Scientist: The target is a G domain-containing protein from Mormyridae.

Target sequence: MGSGKSTPVTVEKKPELLDKAWRNVVWDHSTRTDLMQYLQDYKPTIDSVPQARILLIGQIKAGKSSFFNSINSIFHGNITNQAGAGEMETSMTLKYRTYQVRAGRGGPPLAFLLCDTMGLEGREDGGMKLEDFVSILKGYVPDKYQFNPAQPMKADDCQACSTLALKDRIHCVVYVIDATTIGIQGMKNKIGEIKKITNSADVPLVALLTKVDKACPHVEKDLTKVYRSCYIKDLIYRAGGSLGIPPSNVIPVKNYYDEIELNDTCDILLLMAMKQMLNFADNYLENYEVNTE

Starting binder: MKKIYKWIDEVNLSEELKKALRSNFQIAEKNREEEPLTPEEMVKQVAFIFFKSGAQIKEEVKDPEKLKAIFQRQKDLVKELAEELAQ

Backbone model:
Amino acid sequence: MGSGKSTPVTVEKKPELLDKAWRNVVWDHSTRTDLMQYLQDYKPTIDSVPQARILLIGQIKAGKSSFFNSINSIFHGNITNQAGAGEMETSMTLKYRTYQVRAGRGGPPLAFLLCDTMGLEGREDGGMKLEDFVSILKGYVPDKYQFNPAQPMKADDCQACSTLALKDRIHCVVYVIDATTIGIQGMKNKIGEIKKITNSADVPLVALLTKVDKACPHVEKDLTKVYRSCYIKDLIYRAGGSLGIPPSNVIPVKNYYDEIELNDTCDILLLMAMKQMLNFADNYLENYEVNTE
Amino acid sequence: MKKIYKWIDEVNLSEELKKALRSNFQIAEKNREEEPLTPEEMVKQVAFIFFKSGAQIKEEVKDPEKLKAIFQRQKDLVKELAEELAQ
């Protein structure tokens, strides 16, 4: 009588979970409260800039609209779904849009904007051209502008595009990556050019790694294990390498998607991501003022 | 917008550039009808479309005085649009 219990034995050179997190987070409600208060009180470090402007770029369905909806839901106090935000994930409309987050229902706008270039990566028609990306960074592209790839106009790259006021520029670029697809492949040439342009403009580049719960079963069961997962750590380091940024600038999140209730652990990750984006935006603003005024 | 299209018809630029200008302004008008733009937002759309055209205009117009006049007329059209939409 054999014990025919056939359990797949995974022989690993390293554990699936680290004994200690490589980034320390306090996963309690007071941390969430403190992060909420920080973001509600946030003001850009330069008085002439009323709102930090954070540009989200990334492949279709990478999680840009879900990230905005999640941040908005946290400050609204319950799960919300803005219809316009869902269109960030589609390639059918090539629009530049800015999105505001308010402090509670009917409250004042918070001092940051999330900006999106609809339908960018993975398109055969090229979506956004590099000169359009430069125009967005420099603040020339107005909210709700629809790009026209069928009748393009030659951009003025020989004029040092005289930059608009600092308040109109992009202060931080966030490349949004779906952890389940490791999805950089359709953007290989554009990623390299995006990195060159952001470096030349001294605009910070950060990565947002979405769907980390879908990428790792340990994280799906317990989101507090996100910084103990060897697999998530490997993804963070690979994304950093591909973008030419430190792994510390690759930030894992879980966006709300089908939940009906907020939870503190998910909120803490999302709020930490937003705080780090604003810290990079402030670094840009401080460096810009010293170097140009 | 009527003055802008009239200017496009009359200005001495290539038909290729005129077609691109008309198409981009028509898209801006369609967006205004489908997703309402404030007067300020619409003026910004028009100003950006003119800004984008600048590189090709510089290639097509070699006379510096004619080039200067074209850019000044574009600025005037933006101001006139802002005044019309503010009413």

Whether binding rises or falls is computed here, as are the structures, and none of it is confirmed by measurement.

What happens when the binder takes L to A at position 37 and K to A at position 52?

Colleague: L37, in a loop, rests against the target's K144, and K52, in helix 3, forms a salt bridge with its D132. The mutant ranks worse. A52 gains backbone hydrogen bonds to the target's K154 and A155, but these apparently cannot make up for both lost contacts.

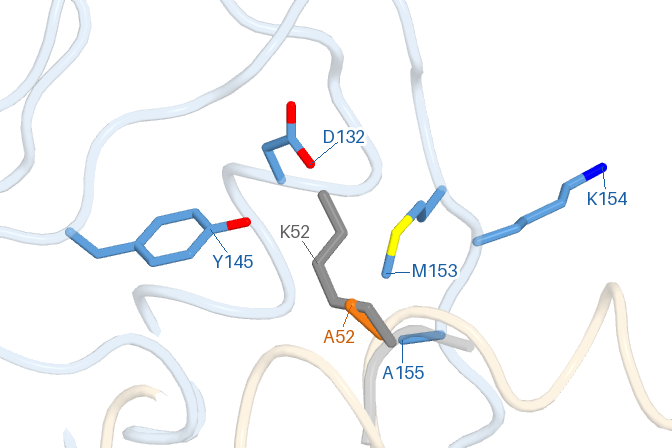
K to A at position 52 near the target's D132 and K154, with the old side chain gray, the new one orange and target residues blue. Only one of the repeated predictions is pictured each time, with dashes for its possible hydrogen bonds; the description keeps to bonds found in a majority of the models.

Scientist: What about A to G at position 55 and Q to T at position 56?

Colleague: In helix 3, A55 touches the target's K154 and D156, while Q56 grazes K154. This mutant is predicted to bind better and becomes the parent. Both new residues hydrogen-bond to K154's backbone, as does the binder's K52. Smaller side chains may let the backbones approach, though neither mutation is tried alone.

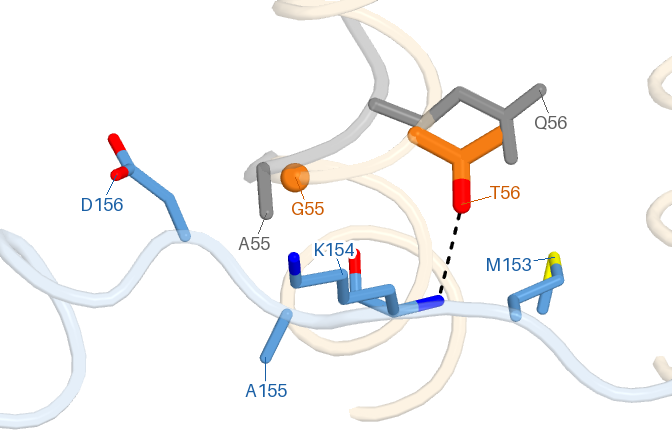
A to G at position 55 and Q to T at position 56, beside the target's K154.

Scientist: And K to G at position 3, D to S at position 9, E to K at position 16 and R to Y at position 32?

Colleague: These sit in helices 1 and 2, without lasting target contact. Predicted binding is improved, so all four carry forward into the new parent. The replacements make no steady contact either. The binder's N31 switches its hydrogen bond from the target's Q146 to K95, but the contacts don't clearly explain the gain.

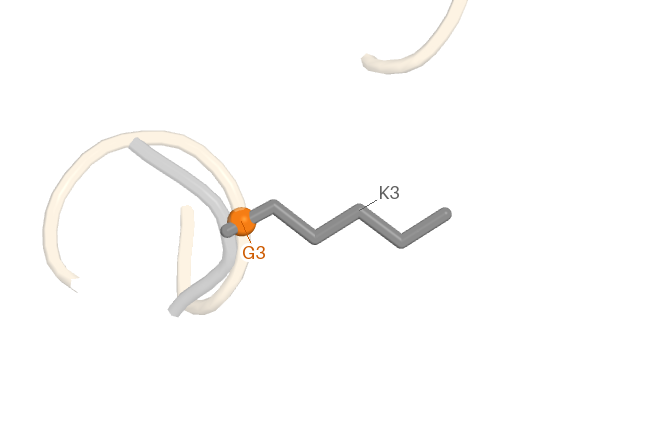
K to G at position 3, with no target residue close enough to draw.

Scientist: Next is N to G at position 24, E to Y at position 35, K to E at position 52 and G to R at position 54.

Colleague: In helix 2, N24 touches the target's N148 and M153, and E35 pairs with its K95 and R97. K52 bridges to D132, and G54 skims the K154 loop. The result is a large predicted loss. Y35 hydrogen-bonds to R97 without forming salt bridges, and E52 puts a negative charge beside D132. Poorer charge matching is a likely contributor.

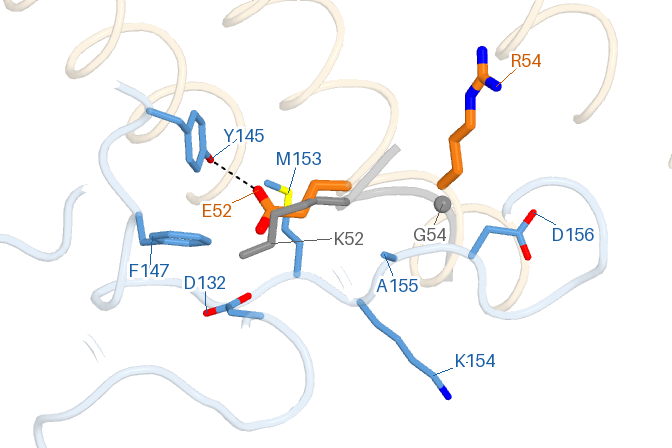
K to E at position 52 and G to R at position 54, near the target's D132 and K154.

Scientist: How about E to Y at position 41 with K to L at position 52?

Colleague: Both old residues make salt bridges from helix 3, E41 to the target's K144 and K52 to its D132. The mutant ranks far worse. No reliable bound arrangement emerges, so blaming the missing charges is only an inference.

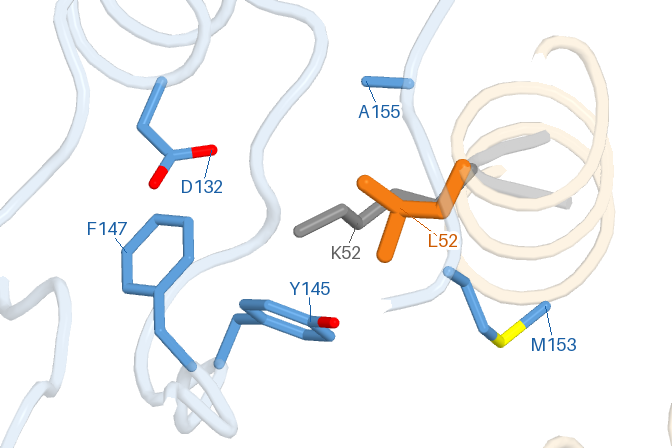
K to L at position 52, near the target's D132 and Y145.

Scientist: Suppose we take E to R at position 41, Q to W at position 45, F to V at position 51 and K to Y at position 58.

Colleague: Along helix 3, E41 and K58 pair with the target's K144 and D156. Q45 hydrogen-bonds to its D143 backbone, and F51 lies against Y140, A155 and A160. Predicted binding is sharply reduced. W45 finds some packing, but R41 faces the like-charged K144, V51 loses Y140 and Y58 loses D156. Any of these could contribute.

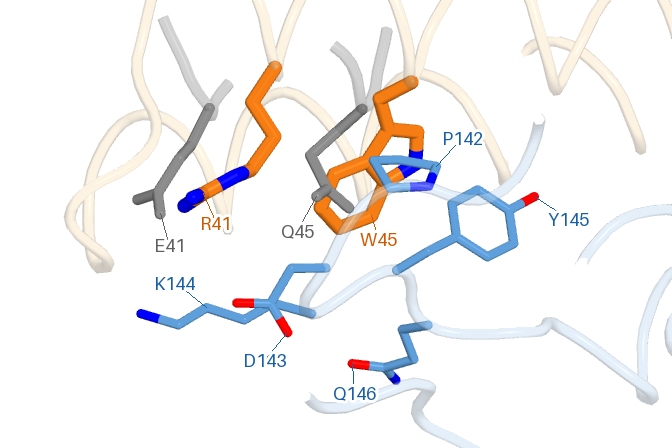
Q to W at position 45 and E to R at position 41, by the target's D143 and K144.

Scientist: What of L to R at position 17, E to H at position 41, K to R at position 52 and E to A at position 59?

Colleague: L17, in helix 2, touches the target's M153. The others bridge to its K144, D132 and K154, respectively. The mutant is predicted to bind much worse. R52 keeps its salt bridge, while R17, H41 and A59 lose contact, making them likelier causes.

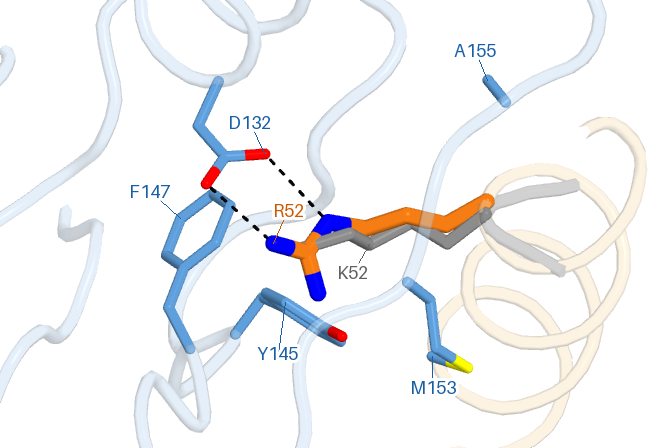
K to R at position 52, near the target's D132 and F147.

Scientist: And N to H at position 31 with S to W at position 53?

Colleague: N31, in helix 2, hydrogen-bonds to the target's K95, and S53, in helix 3, touches its M153. This is predicted to diminish binding greatly. H31 reaches K144's backbone and W53 reaches Q151, but the binder's L17 and A20 lose M153. Tryptophan may crowd that patch.

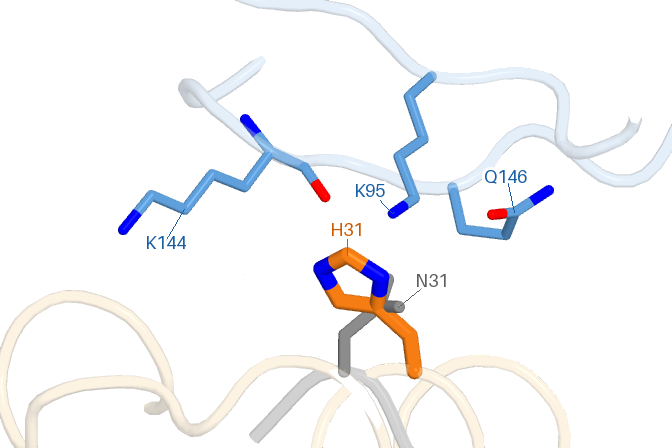
N to H at position 31, among the target's K95, K144 and Q146.

Scientist: Consider L to A at position 37, E to R at position 41, F to Y at position 51 and G to N at position 55.

Colleague: L37 and E41 meet the target's K144, F51 touches its Y140, and G55 bonds to K154's backbone. The mutant ranks worse. Y51 and N55 preserve those contacts, so the trouble probably lies at K144, which loses leucine and faces a positive arginine.

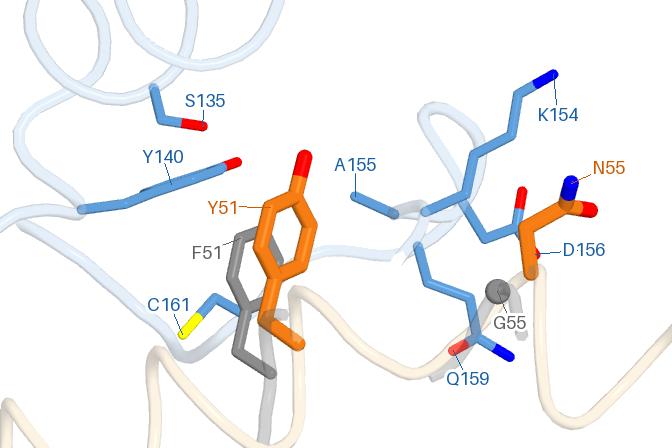
F to Y at position 51 and G to N at position 55, near the target's Y140 and K154.

Scientist: What follows from S to W at position 23, L to I at position 37, I to F at position 49 and E to Y at position 59?

Colleague: S23, in helix 2, hydrogen-bonds to the target's N148. L37 touches its K144, I49 brushes Y145 and M153, and E59 pairs with K154. There is a large predicted loss. The binder cannot be placed with confidence, so contacts offer no explanation.

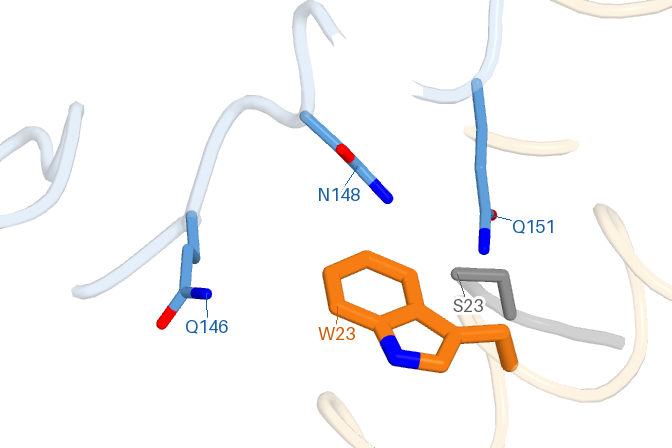
S to W at position 23, near the target's N148 and Q151.

Scientist: How do I to M at position 49 and E to A at position 59 fare?

Colleague: From helix 3, I49 lightly touches the target's Y145 and M153, and E59 bridges to its K154. Predicted binding is reduced. M49 settles against Y145, which apparently doesn't offset the missing salt bridge and several lost helix 2 contacts.

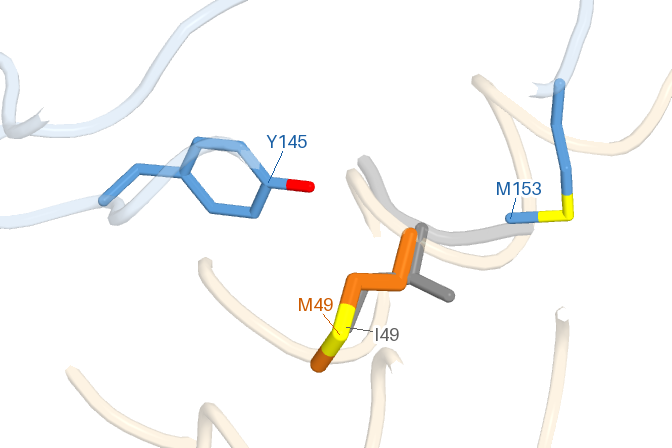
I to M at position 49, near the target's Y145 and M153.

Scientist: Take K to N at position 19, Q to N at position 45, F to E at position 48 and F to L at position 71.

Colleague: K19 touches the target's Q151, and Q45 bonds to its D143 backbone. F48, in helix 3, covers Y140, V141, P142 and Y145, while F71, in helix 4, grazes Q159. The mutant ranks far worse. N19 and L71 lose contact, N45 loses the hydrogen bond, and E48 keeps only P142 and Y145. A charge probably suits that hydrophobic patch poorly.

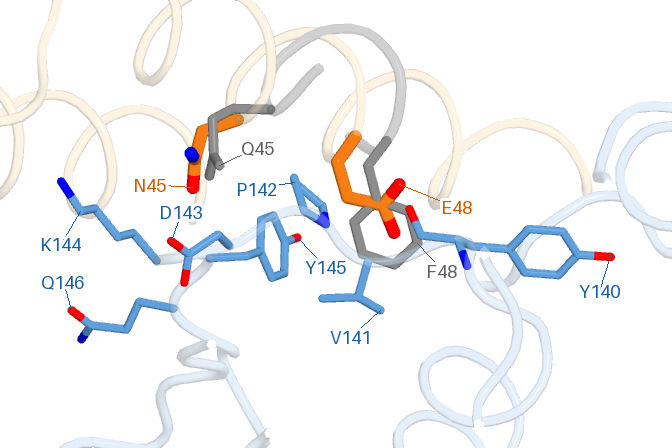
F to E at position 48 and Q to N at position 45, near the target's P142 and Y145.

Scientist: And P to H at position 36 with K to M at position 58?

Colleague: P36, in the loop, brushes the target's K144, and K58 forms a salt bridge with its D156. Predicted binding is essentially unchanged, and the parent stays. H36 makes no lasting contact, while M58 still lies against D156, suggesting that this salt bridge is dispensable.

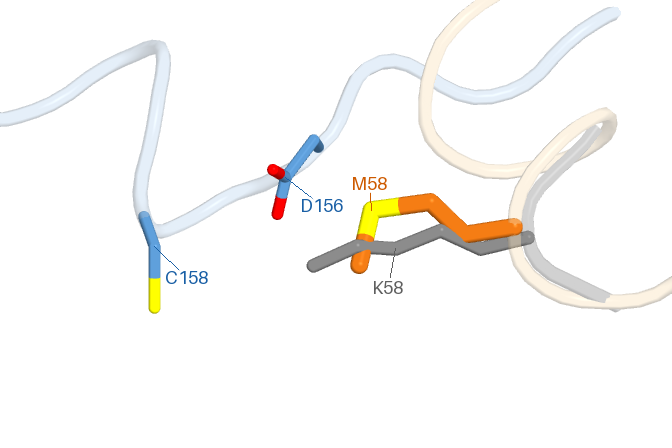
K to M at position 58, near the target's D156 and C158.

Scientist: What about S to Q at position 23 and S to I at position 53?

Colleague: S23 hydrogen-bonds to the target's N148, and S53 touches its M153. The mutant is predicted to bind far worse. Q23 bonds to Q151 instead. I53 keeps M153, but the binder's L17 and A20 lose it, as with tryptophan at 53, so space may be tight.

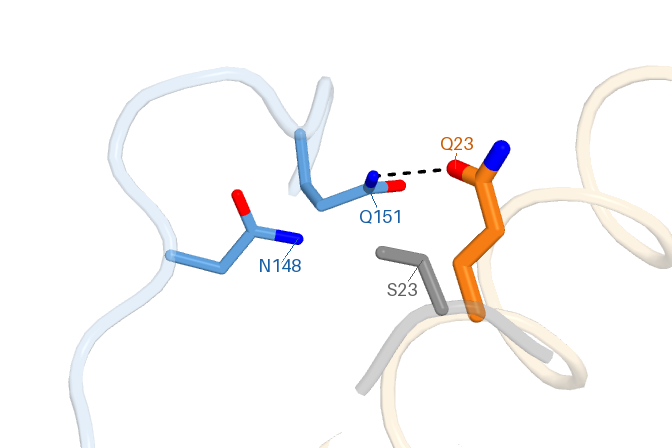
S to Q at position 23, beside the target's N148 and Q151.

Scientist: Now E to P at position 35, F to M at position 48, G to A at position 55 and F to D at position 71?

Colleague: E35 pairs with the target's K95 and R97, F48 covers its Y140 patch, G55 bonds to K154, and F71 skims Q159. This gives a predicted loss. M48 and A55 keep their partners, while D71 has none. Proline removes the salt bridges and may disturb helix 2, a plausible cause.

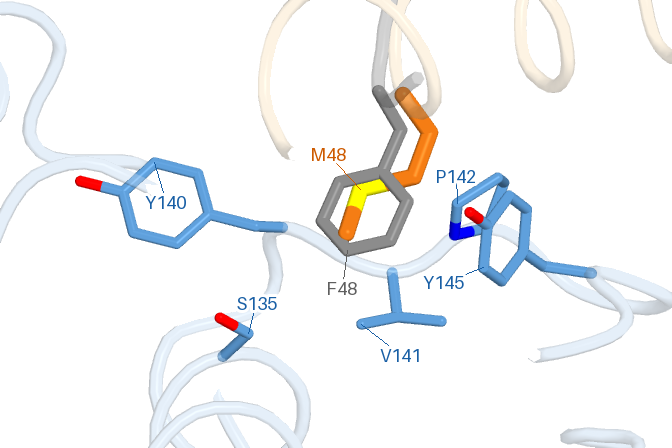
F to M at position 48, near the target's Y140, P142 and Y145.

Scientist: And I to F at position 49 with F to T at position 51?

Colleague: I49 grazes the target's Y145 and M153, and F51 rests against its Y140, A155 and A160. The mutant ranks much worse. F49 finds no steady partner. T51 hydrogen-bonds to the D156 and C161 backbones but loses Y140, as valine does, hinting that a ring matters here.

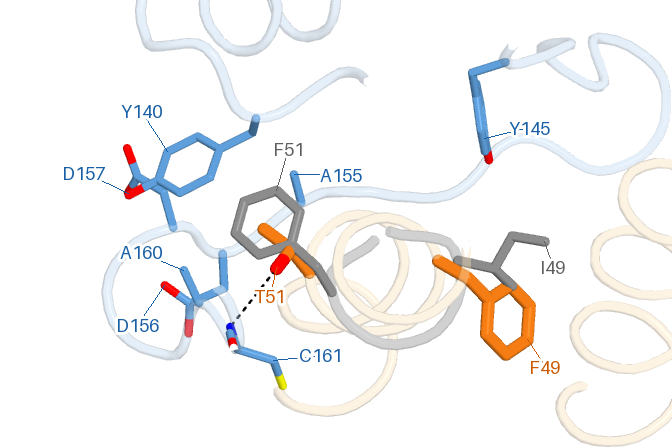
F to T at position 51 and I to F at position 49, near the target's Y140 and Y145.

Scientist: What about L to V at position 17 and A to H at position 20?

Colleague: Both touch the target's M153 from helix 2, and A20 also meets its Q151. Predicted binding is greatly reduced. H20 adds hydrogen bonds to Q151 and P152, but V17 hardly reaches M153. Shorter reach at 17 or extra bulk at 20 may spoil the fit.

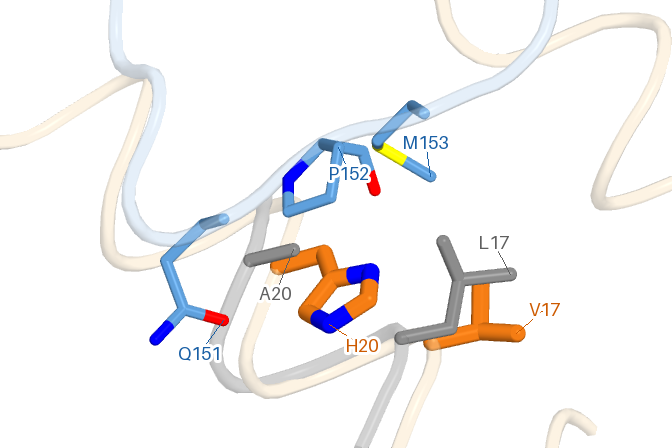
A to H at position 20 and L to V at position 17, near the target's Q151 and M153.

Scientist: Which design is best overall?

Colleague: The parent carrying G3, S9, K16, Y32, G55 and T56, which is predicted to bind far better than the start.

Its sequence is: MKGIYKWISEVNLSEKLKKALRSNFQIAEKNYEEEPLTPEEMVKQVAFIFFKSGGTIKEEVKDPEKLKAIFQRQKDLVKELAEELAQ

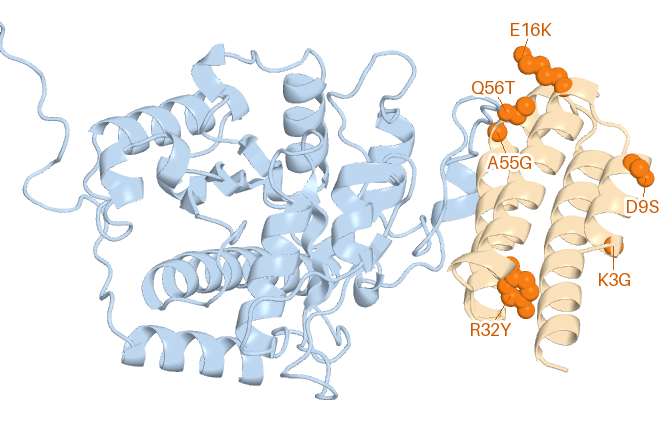
The final complex, with the target pale blue, the binder pale orange and side chains differing from the start as orange spheres.

Scientist: So what does this target want from a binder?

Colleague: The predictions favor helices 2 and 3 lying against the target's loop from Y140 to D156, though mutations come in groups, so individual roles are inferred. The binder's G55 and T56 suit hydrogen bonding to the target's K154 backbone. Hydrophobic F48 and aromatic F51 cover the Y140 region, L17 meets M153, and L37 meets K144.

They also favor acidic binder residues at 35, 41 and 59, facing the target's K95 and R97, K144, and K154, respectively, and a positive residue at 52 facing D132. The charge at 58 seems optional. Avoid reversing the charges at 41 and 52, shrinking 51, or enlarging 20, 23 and 53, even when the substitution adds contacts.